The binder covers a surface made of a helix, neighboring strands and an acidic loop on a DUF4019 domain-containing protein from a Gammaproteobacteria bacterium.

Target sequence: MSVKCLKSGFAHICLFAAMFMLLACEKTLEVDPNEVAGSFYTHLKNKDFEAASQMLSEGILGTASRQRWIDFMANVQTDLGGLKNIRIRNVETNTVRAGRMFTFDVSGQYENGNSAETLTLFQSLSASDLEIVSYVVKANGLKAVVPY

The starting binder, an antibody Fv: VH: DVQLQESGPSLVKPSQTLSLTCSVTGDSITGGLASWIRKFPGNRLEYMGFVYLDILLFYNPSLKSRISITRDTSKNQYYLDLNSVTTEDTATYYCANNRADYWGQGTLVTVSA VL: DIVLTQSPATLSVTPGNSVSLSCRASQSIGNALHWYQQKSHESPRLLIKYASELASGIPSRFSGSGSGTDFTLSINSVETEDFGMYFCQQTWRSPSTFGGGTKLEIK

This is the structural model for those sequences.
């Protein structure tokens, strides 16, 4: 795990500041957020909803069971047809006290319609990996409801 | 040992489609991500877009709907199509891997009548 | 779009001296700033990722610092091979954007 810190110049001056700076430093991300997003959507395209659900964070699974999330992902494609591809409209990074967030604003192309979707990935301060903390789908004809 | 090499026409007429190929050696592109970046006269760089696993696409809004990025894993190649070109599309075009660790050598494309 | 402003546009230096190149972002970009070198007739080469992490194979005379809006690339004891163009890039918000570049030339 790589940790990036602001340089302080001198070791003796940094003893107290180094502890504080380490607590404030942003972790170097060891995995490409685009690859994580792509892996998630590949699972969805292949209708491997169990595999997609394994990428969900403990936090998101605190709002609804893994099975409810599996059912939601499956029902999106029941309502809209099979997923064909995802077009990124915007990706934004935010640093928060608990870590770093990557928000993907995308359009989904499905057999029977298009969607506006948001996928949020999170790297905690102690991790080099990303997990899904939010997955939202909006589309005409979508009956499935995000299980928050 | 991954190497990327751009190829295609060096001269394209206005209103035509610019088509470029990025040939990759030293690794399979099946699991890879590739980007296209261009450098205008005057050294301004523009990130054009990427494709990942045929599922995840990004196109810079500045290119509107003129851009298409695709791949053929059997040929280990990525492709850039830019339609309806104008002289303002004259640039050196690069392909690069994810995180831009490896860039191709670049290919100069001139758009001129 | 996030604008990156590099200064100076041209920096003349005698080999052996140290220099600093500036990149300023139009809004906070955390540490999501990367530095590239492009010598004449070559493709860009990644030097620094995430403001301060030295890329693989890059000499330790290169270093980066900053966060938020103000970033600096430092070259300690410039060598003749270091002359060329330097670009910064942000990956905080799409589309990713580049600075206008700083030309490092021999004095």
């Amino acid at each position: 795990m790589s940790v990036k810190c602001l340089k302080s110049g001198f070791a003796h001056i940094c003893l107290f500041a180094a502890m504080f700076m380490l607590l404030a430093c942003e972790k170097t991300l060891e995995v490409d957020p685009n690859e994580v997003a792509g892996s998630f959507y590949t699972h969805l395209k292949n209708k491997d909803f169990e595999a997609a659900s394994q990428m969900l964070s403990e936090g998101i699974l605190g709002t609804a069971s893994r099975q409810r999330w599996i059912d939601f992902m499956a029902n999106v494609q029941t309502d809209l047809g099979g997923l064909k591809n995802i077009r990124i409209r915007n990706v934004e990074t935010n640093t928060v006290r608990a870590g770093r967030m990557f928000t993907f604003d995308v359009s989904g192309q499905y057999e029977n319609g298009n969607s506006a979707e948001t996928l949020t990935l999170f790297q905690s301060l102690s991790a080099s990996d990303l997990e899904i903390v939010s997955y939202v789908v909006k589309a005409n004809g979508l009956k499935a409801v995000v299980p928050y | 040992d991954v190497q990327l090499q751009e190829s295609g026409p060096s001269l394209v007429k206005p209103s035509q489609t610019l088509s470029l190929t990025c040939s990759v050696t030293g690794d399979s592109i099946t699991g890879g991500l590739a980007s296209w970046i261009r450098k205008f006269p005057g050294n301004r760089l523009e990130y054009m877009g990427f494709v990942y696993l045929d599922i995840l696409l990004f196109y810079n809004p500045s290119l509107k709907s003129r851009i298409s990025i695709t791949r053929d894993t059997s040929k280990n190649q990525y492709y850039l199509d830019l339609n309806s070109v104008t002289t303002e599309d004259t640039a050196t075009y690069y392909c690069a891997n994810n995180r831009a660790d490896y860039w191709g050598q670049g290919t100069l494309v001139t758009v001129s009548a | 779009d996030i604008v990156l402003t590099q200064s100076p546009a041209t920096l003349s230096v005698t080999p052996g001296n140290s220099v600093s190149l500036s990149c300023r972002a139009s809004q906070s970009i955390g540490n999501a700033l990367h530095w590239y070198q492009q010598k004449s007739h070559e493709s860009p080469r990644l030097l620094i990722k995430y403001a301060s992490e030295l890329a693989s194979g890059i000499p330790s005379r290169f270093s980066g610092s900053g966060s938020g809006t103000d970033f600096t690339l430092s070259i300690n004891s410039v060598e003749t091979e270091d002359f060329g163009m330097y670009f910064c890039q942000q990956t905080w918000r799409s589309p990713s954007t580049f600075g206008g570049g700083t030309k490092l030339e021999i004095k």

All structures are modelled, and all effects on binding are computed from them rather than measured. Numbering runs sequentially along each chain, without an antibody scheme. Each candidate is made from and compared with the parent, the best design so far.

What happens with light-chain N31→K and R93→N, where N31 hydrogen-bonds to target R100 and R93 grazes target N90, V91 and E92?

Prediction: Binding is expected to be far weaker, and the parent stays. No reliable bound arrangement emerges, so contacts cannot explain the loss.

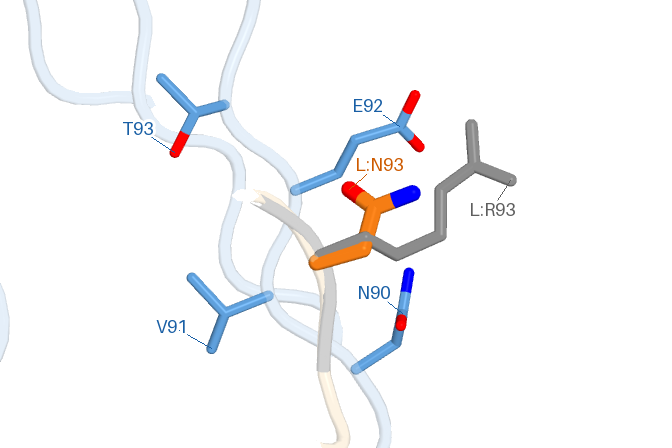
Light-chain R93→N, overlaid on the parent's pose near target N90 to T93, with the old side chain gray, the new one orange and the target blue. Dashes in these pictures mark polar contacts in a single prediction; the text counts only contacts that most of the models share.

Heavy-chain L57 lies against target N85 and pairs its backbone with I86 and I88, while light-chain E53 hydrogen-bonds to target T28. What do L57→E and E53→T do?

Prediction: Predicted affinity increases, and both substitutions carry forward. E57 keeps the backbone pairing, hydrogen-bonds to target N85 and forms a salt bridge with R87, while T53 only brushes T28. Charge matching plausibly helps, though neither substitution is tested alone.

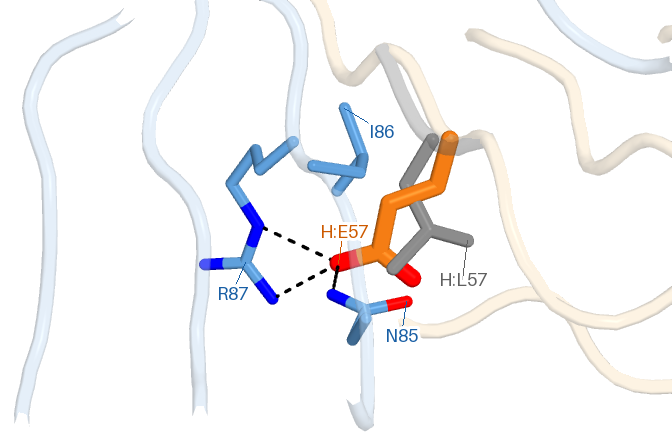
Heavy-chain L57→E beside target N85, I86 and R87.

What about light-chain R93→N alone, now that R93 forms a salt bridge with target E92?

Prediction: This candidate is predicted to bind more tightly and becomes the parent. N93 rests against target E92 and hydrogen-bonds to the T93 backbone, and heavy-chain R99 gains a salt bridge with target E35. These gains may outweigh the contacts lost here and elsewhere.

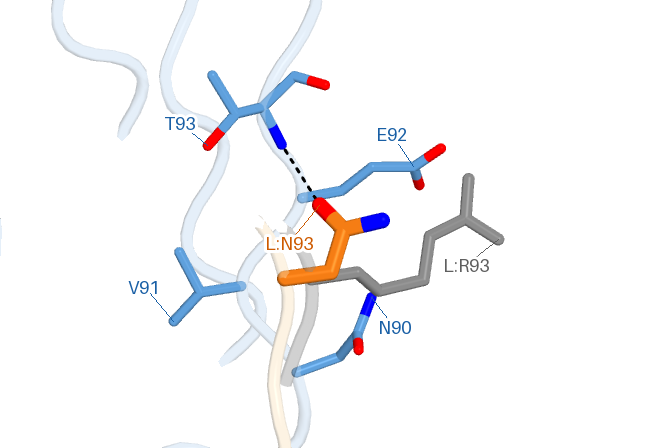
Light-chain R93→N beside target N90, V91, E92 and T93.

Heavy-chain G32 has no steady target contact, and light-chain framework residue K49 just reaches target E30. How do G32→K and K49→Y fare?

Prediction: Predicted binding is stronger, so both are kept. Y49 settles against target T28 and light-chain Y50 against target L29, although the salt bridge to E35 disappears. K32 finds no lasting partner, making aromatic packing on the loop the likelier, but unproven, cause.

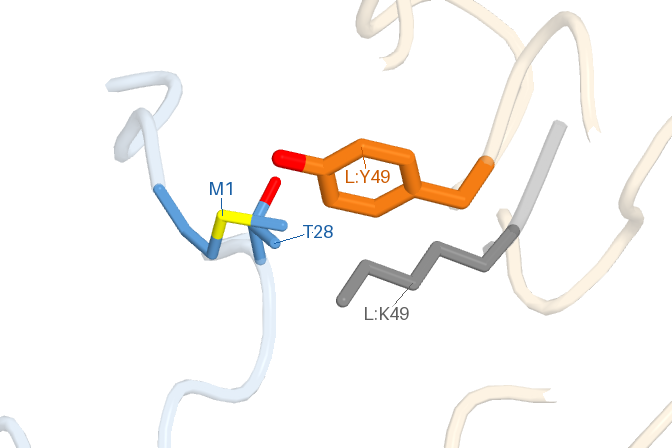
Light-chain K49→Y with target M1 and T28.

Light-chain N31 hydrogen-bonds to target R100. What follows from N31→R?

Prediction: Predicted affinity is about the same, and the parent stays. R31 gives up the bond and skims target E26, suggesting that the bond is dispensable.

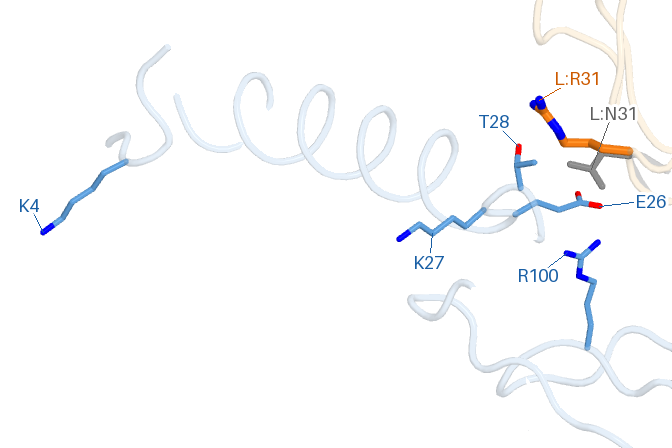
Light-chain N31→R near target E26, K27, T28 and R100.

How does heavy-chain N98→G fare, given that N98 hydrogen-bonds to target D32 and E35?

Prediction: Computed binding hardly changes, and N98 is retained. Glycine loses these bonds, but heavy-chain R99 now leans on target V31, which may compensate.

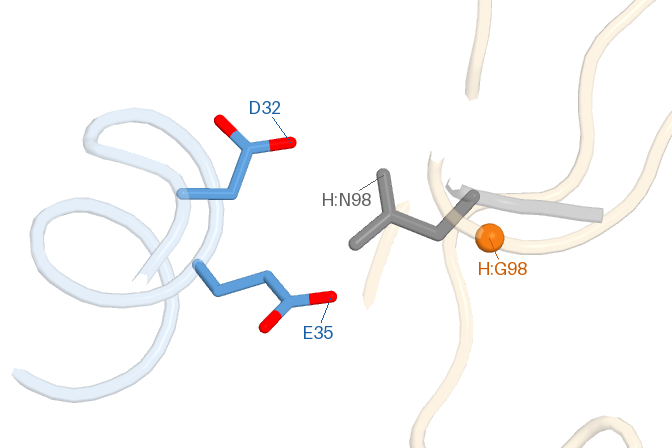
Heavy-chain N98→G with target D32 and E35.

Heavy-chain L33 lightly contacts target D32 and N34. What does L33→R do?

Prediction: It is predicted to impair binding severely and is dropped. The candidate cannot be placed with confidence. Arginine may be too long or too hard to bury here, despite nearby acidic residues.

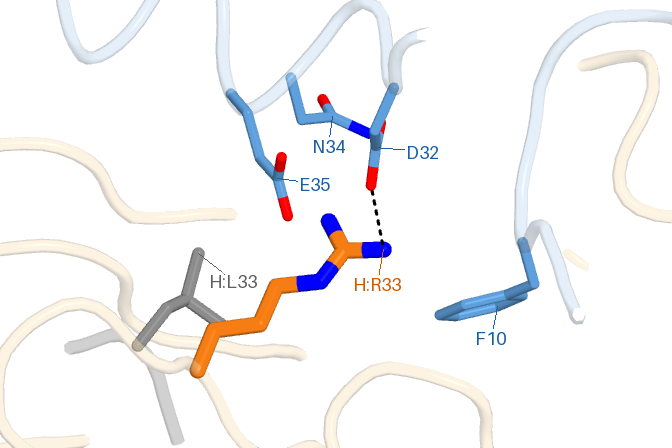
Heavy-chain L33→R near target F10, D32, N34 and E35.

Light-chain G30 grazes target R100, to which light-chain N31 hydrogen-bonds. What if G30→L accompanies N31→R?

Prediction: Predicted affinity is far lower, and neither is kept. L30 presses against R100, while R31 only brushes target E26. Since N31→R alone is neutral, suspicion falls on the leucine or the combination.

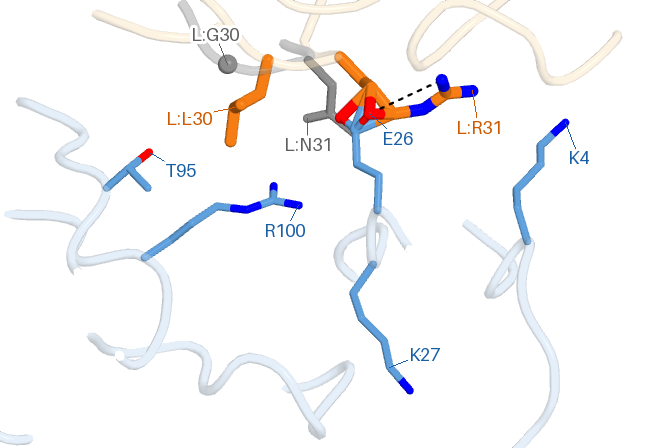
Light-chain G30→L and N31→R near target E26, T95 and R100.

And if light-chain G30→L, at the edge of target R100, comes with heavy-chain G31→N, at a position without steady target contact?

Prediction: The candidate is predicted to bind more weakly and is set aside. N31 stays clear of the target, while L30 again meets R100 and light-chain W92 loses its contact there. The recurring leucine suggests that light-chain position 30 suits glycine's small size or flexibility.

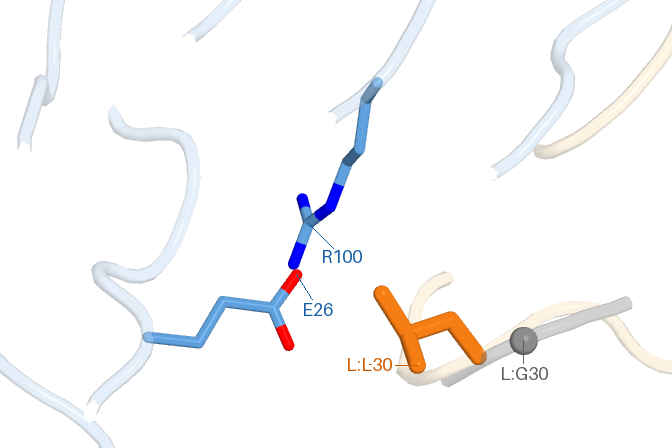
Light-chain G30→L with target E26 and R100.

Light-chain W92 hydrogen-bonds to target T93 through backbone and side chain, and lies against T93, N94 and R100. What comes of W92→F?

Prediction: Predicted binding is essentially unchanged, and W92 stays. F92 keeps the backbone bonds and packing at T93, so these may matter more than tryptophan's extra reach.

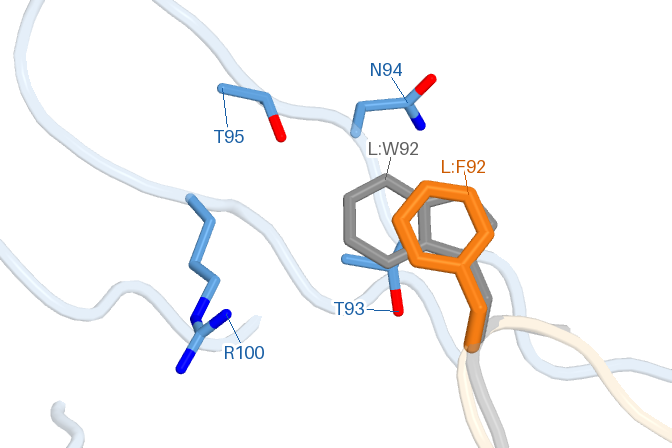
Light-chain W92→F beside target T93, N94, T95 and R100.

Heavy-chain N98 hydrogen-bonds to target D32 and E35, and light-chain N31 to target R100. What happens when N98→G and N31→R are combined?

Prediction: Modelled affinity holds roughly level, and the parent remains. Neither new residue touches the target steadily, which suggests that these polar bonds offer little net gain over bonding to water.

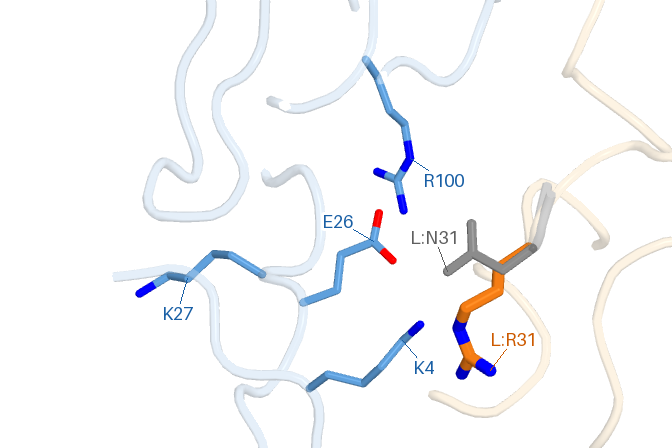
Light-chain N31→R near target K4, E26, K27 and R100.

Heavy-chain Y52 rests on target helix residues E35 and G38, while light-chain N93 contacts target E92 and the T93 backbone. What about Y52→K with N93→T?

Prediction: Predicted affinity decreases sharply, so both are discarded. No dependable complex emerges to explain it. Losing a flat ring over the helix glycine is one possible cause, but N93→T may contribute.

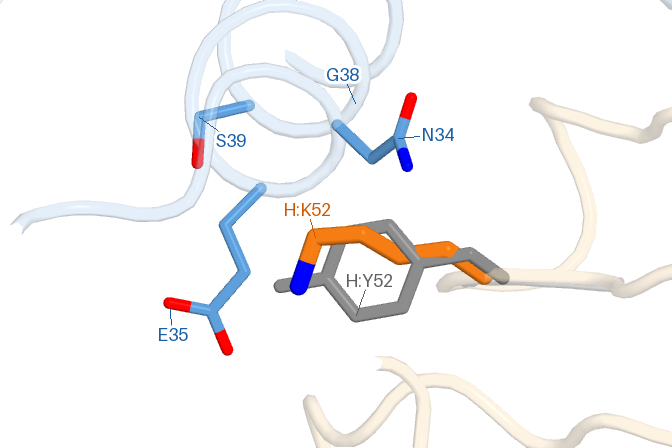
Heavy-chain Y52→K near target N34, E35, G38 and S39.

The backbone of heavy-chain D54 hydrogen-bonds to target K45, and heavy-chain R99 bonds to the target backbone at L29 and E30. How do D54→W and R99→I affect binding?

Prediction: Predicted binding is much weaker, and the parent stands. W54 scarcely reaches K45, and I99 loses steady contact, having no side-chain hydrogen-bond donor. Either loss could be responsible.

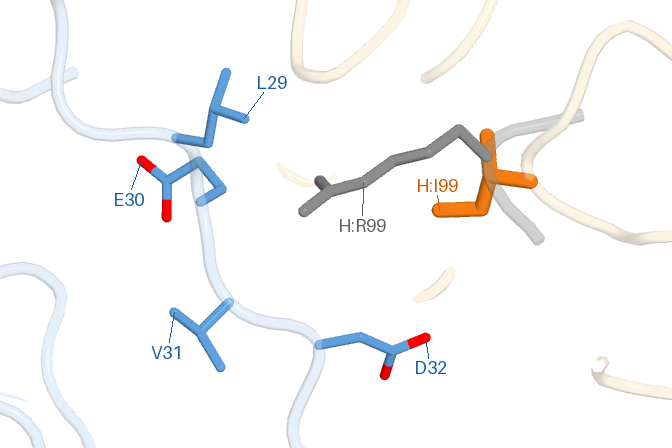
Heavy-chain R99→I beside target L29, E30, V31 and D32.

What of heavy-chain D54→S with light-chain G30→R, replacing residues that respectively bond to target K45 and graze target R100?

Prediction: The pair is predicted to impair binding greatly and is not kept. S54 only skims target K45 and K84. R30 gains a salt bridge with target E26 and a hydrogen bond to T95, but sits near the positive R100. Repulsion, bulk or the loss of aspartate near K45 may outweigh those gains.

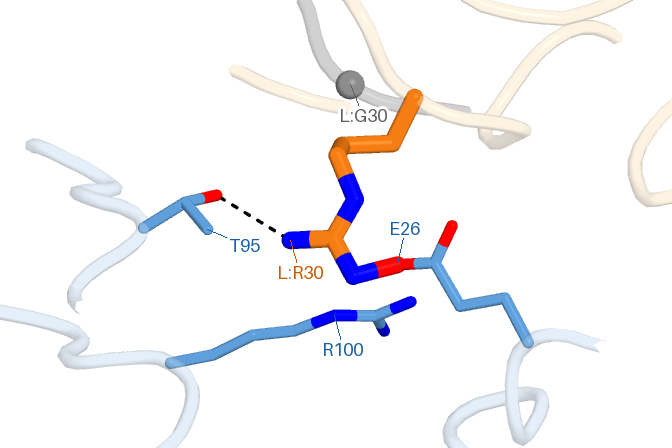
Light-chain G30→R with target E26, T95 and R100.

Light-chain N31 hydrogen-bonds to target R100, and light-chain S94 to target N90 and the V91 backbone. What results from N31→K with S94→Q?

Prediction: This candidate is predicted to bind far more weakly and is dropped. K31 has no steady contact, and Q94 touches V91 without the former hydrogen bonds. Disrupted strand pairing is a likely cause, although N31→K also appears in an earlier large loss.

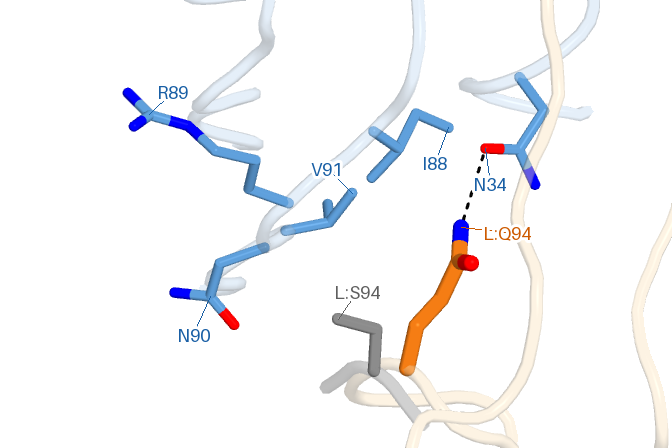
Light-chain S94→Q near target N34, I88, N90 and V91.

Heavy-chain F58 sits against target I88. What does F58→N do?

Prediction: Predicted affinity is much lower, so F58 stays. N58 still touches I88, but a small polar amide probably covers this hydrophobic side chain poorly compared with an aromatic ring.

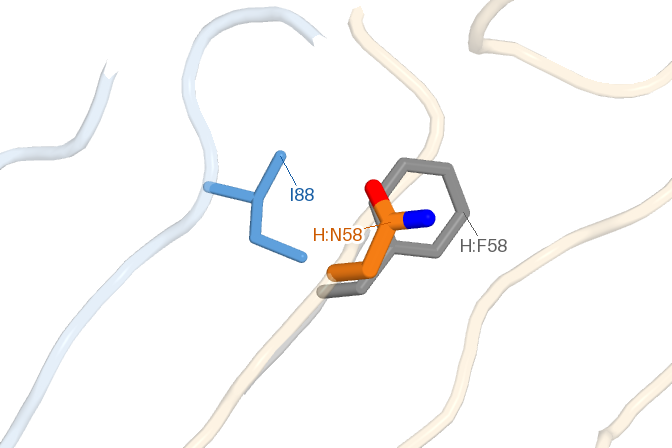
Heavy-chain F58→N beside target I88.

Light-chain W92 lies against target T93, N94 and R100, light-chain N93 against target E92, and both hydrogen-bond to T93. How do W92→K and N93→Y fare?

Prediction: Computed binding is far weaker, and neither is adopted. K92 forms a salt bridge with E92 and bonds to T93 and N94, but Y93 lacks the bond to T93, and light-chain S94 loses its bond to target N90. The new polar contacts may not repay those losses and the missing ring at position 92.

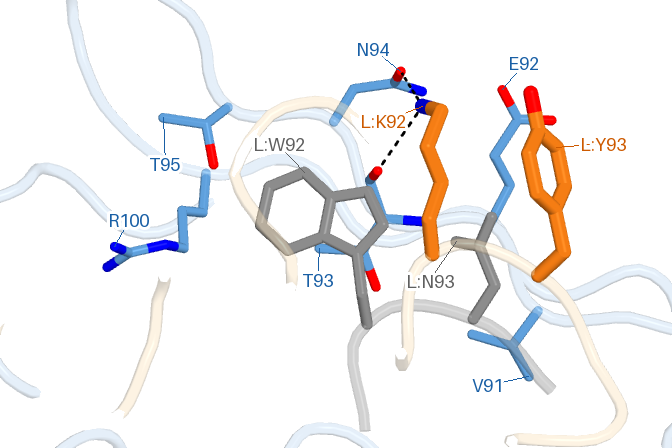
Light-chain W92→K and N93→Y near target V91 to T95 and R100.

The best design carries heavy-chain G32→K and L57→E with light-chain K49→Y, E53→T and R93→N. Its predicted binding is far stronger than that of the starting binder, and its interface is modelled with confidence.

Its sequence: VH: DVQLQESGPSLVKPSQTLSLTCSVTGDSITGKLASWIRKFPGNRLEYMGFVYLDILEFYNPSLKSRISITRDTSKNQYYLDLNSVTTEDTATYYCANNRADYWGQGTLVTVSA VL: DIVLTQSPATLSVTPGNSVSLSCRASQSIGNALHWYQQKSHESPRLLIYYASTLASGIPSRFSGSGSGTDFTLSINSVETEDFGMYFCQQTWNSPSTFGGGTKLEIK

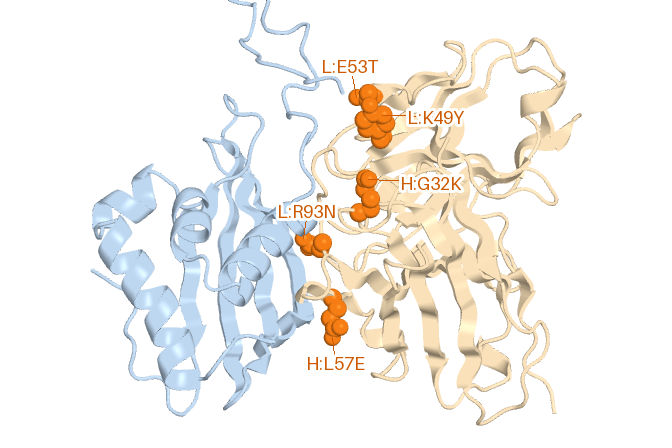
The whole final complex, with the target pale blue, the binder pale orange and the side chains that differ from the start as orange spheres.

What does this target want from a binder? The predictions favor backbone pairing with its strands: heavy-chain I55 and E57 with target I86 and I88, and light-chain W92 and S94 with target T93 and V91. Heavy-chain F50, Y52, I55, L56 and F58 supply hydrophobic cover over the helix and adjacent strand, with the ring at 58 most directly supported. On the light chain, the predictions favor asparagine at 93 and accept tryptophan or phenylalanine at 92. Paired substitutions lend less certain support to an acid at heavy-chain 57, facing target R87, and a tyrosine at light-chain 49, against target T28.

Light-chain N31 and heavy-chain N98 tolerate arginine and glycine respectively. The predictions argue against arginine at heavy-chain 33 and asparagine at heavy-chain 58. More tentatively, they discourage bulk at light-chain 30 or 94, lysine at light-chain 31 or 92, and replacing heavy-chain Y52, D54 or R99.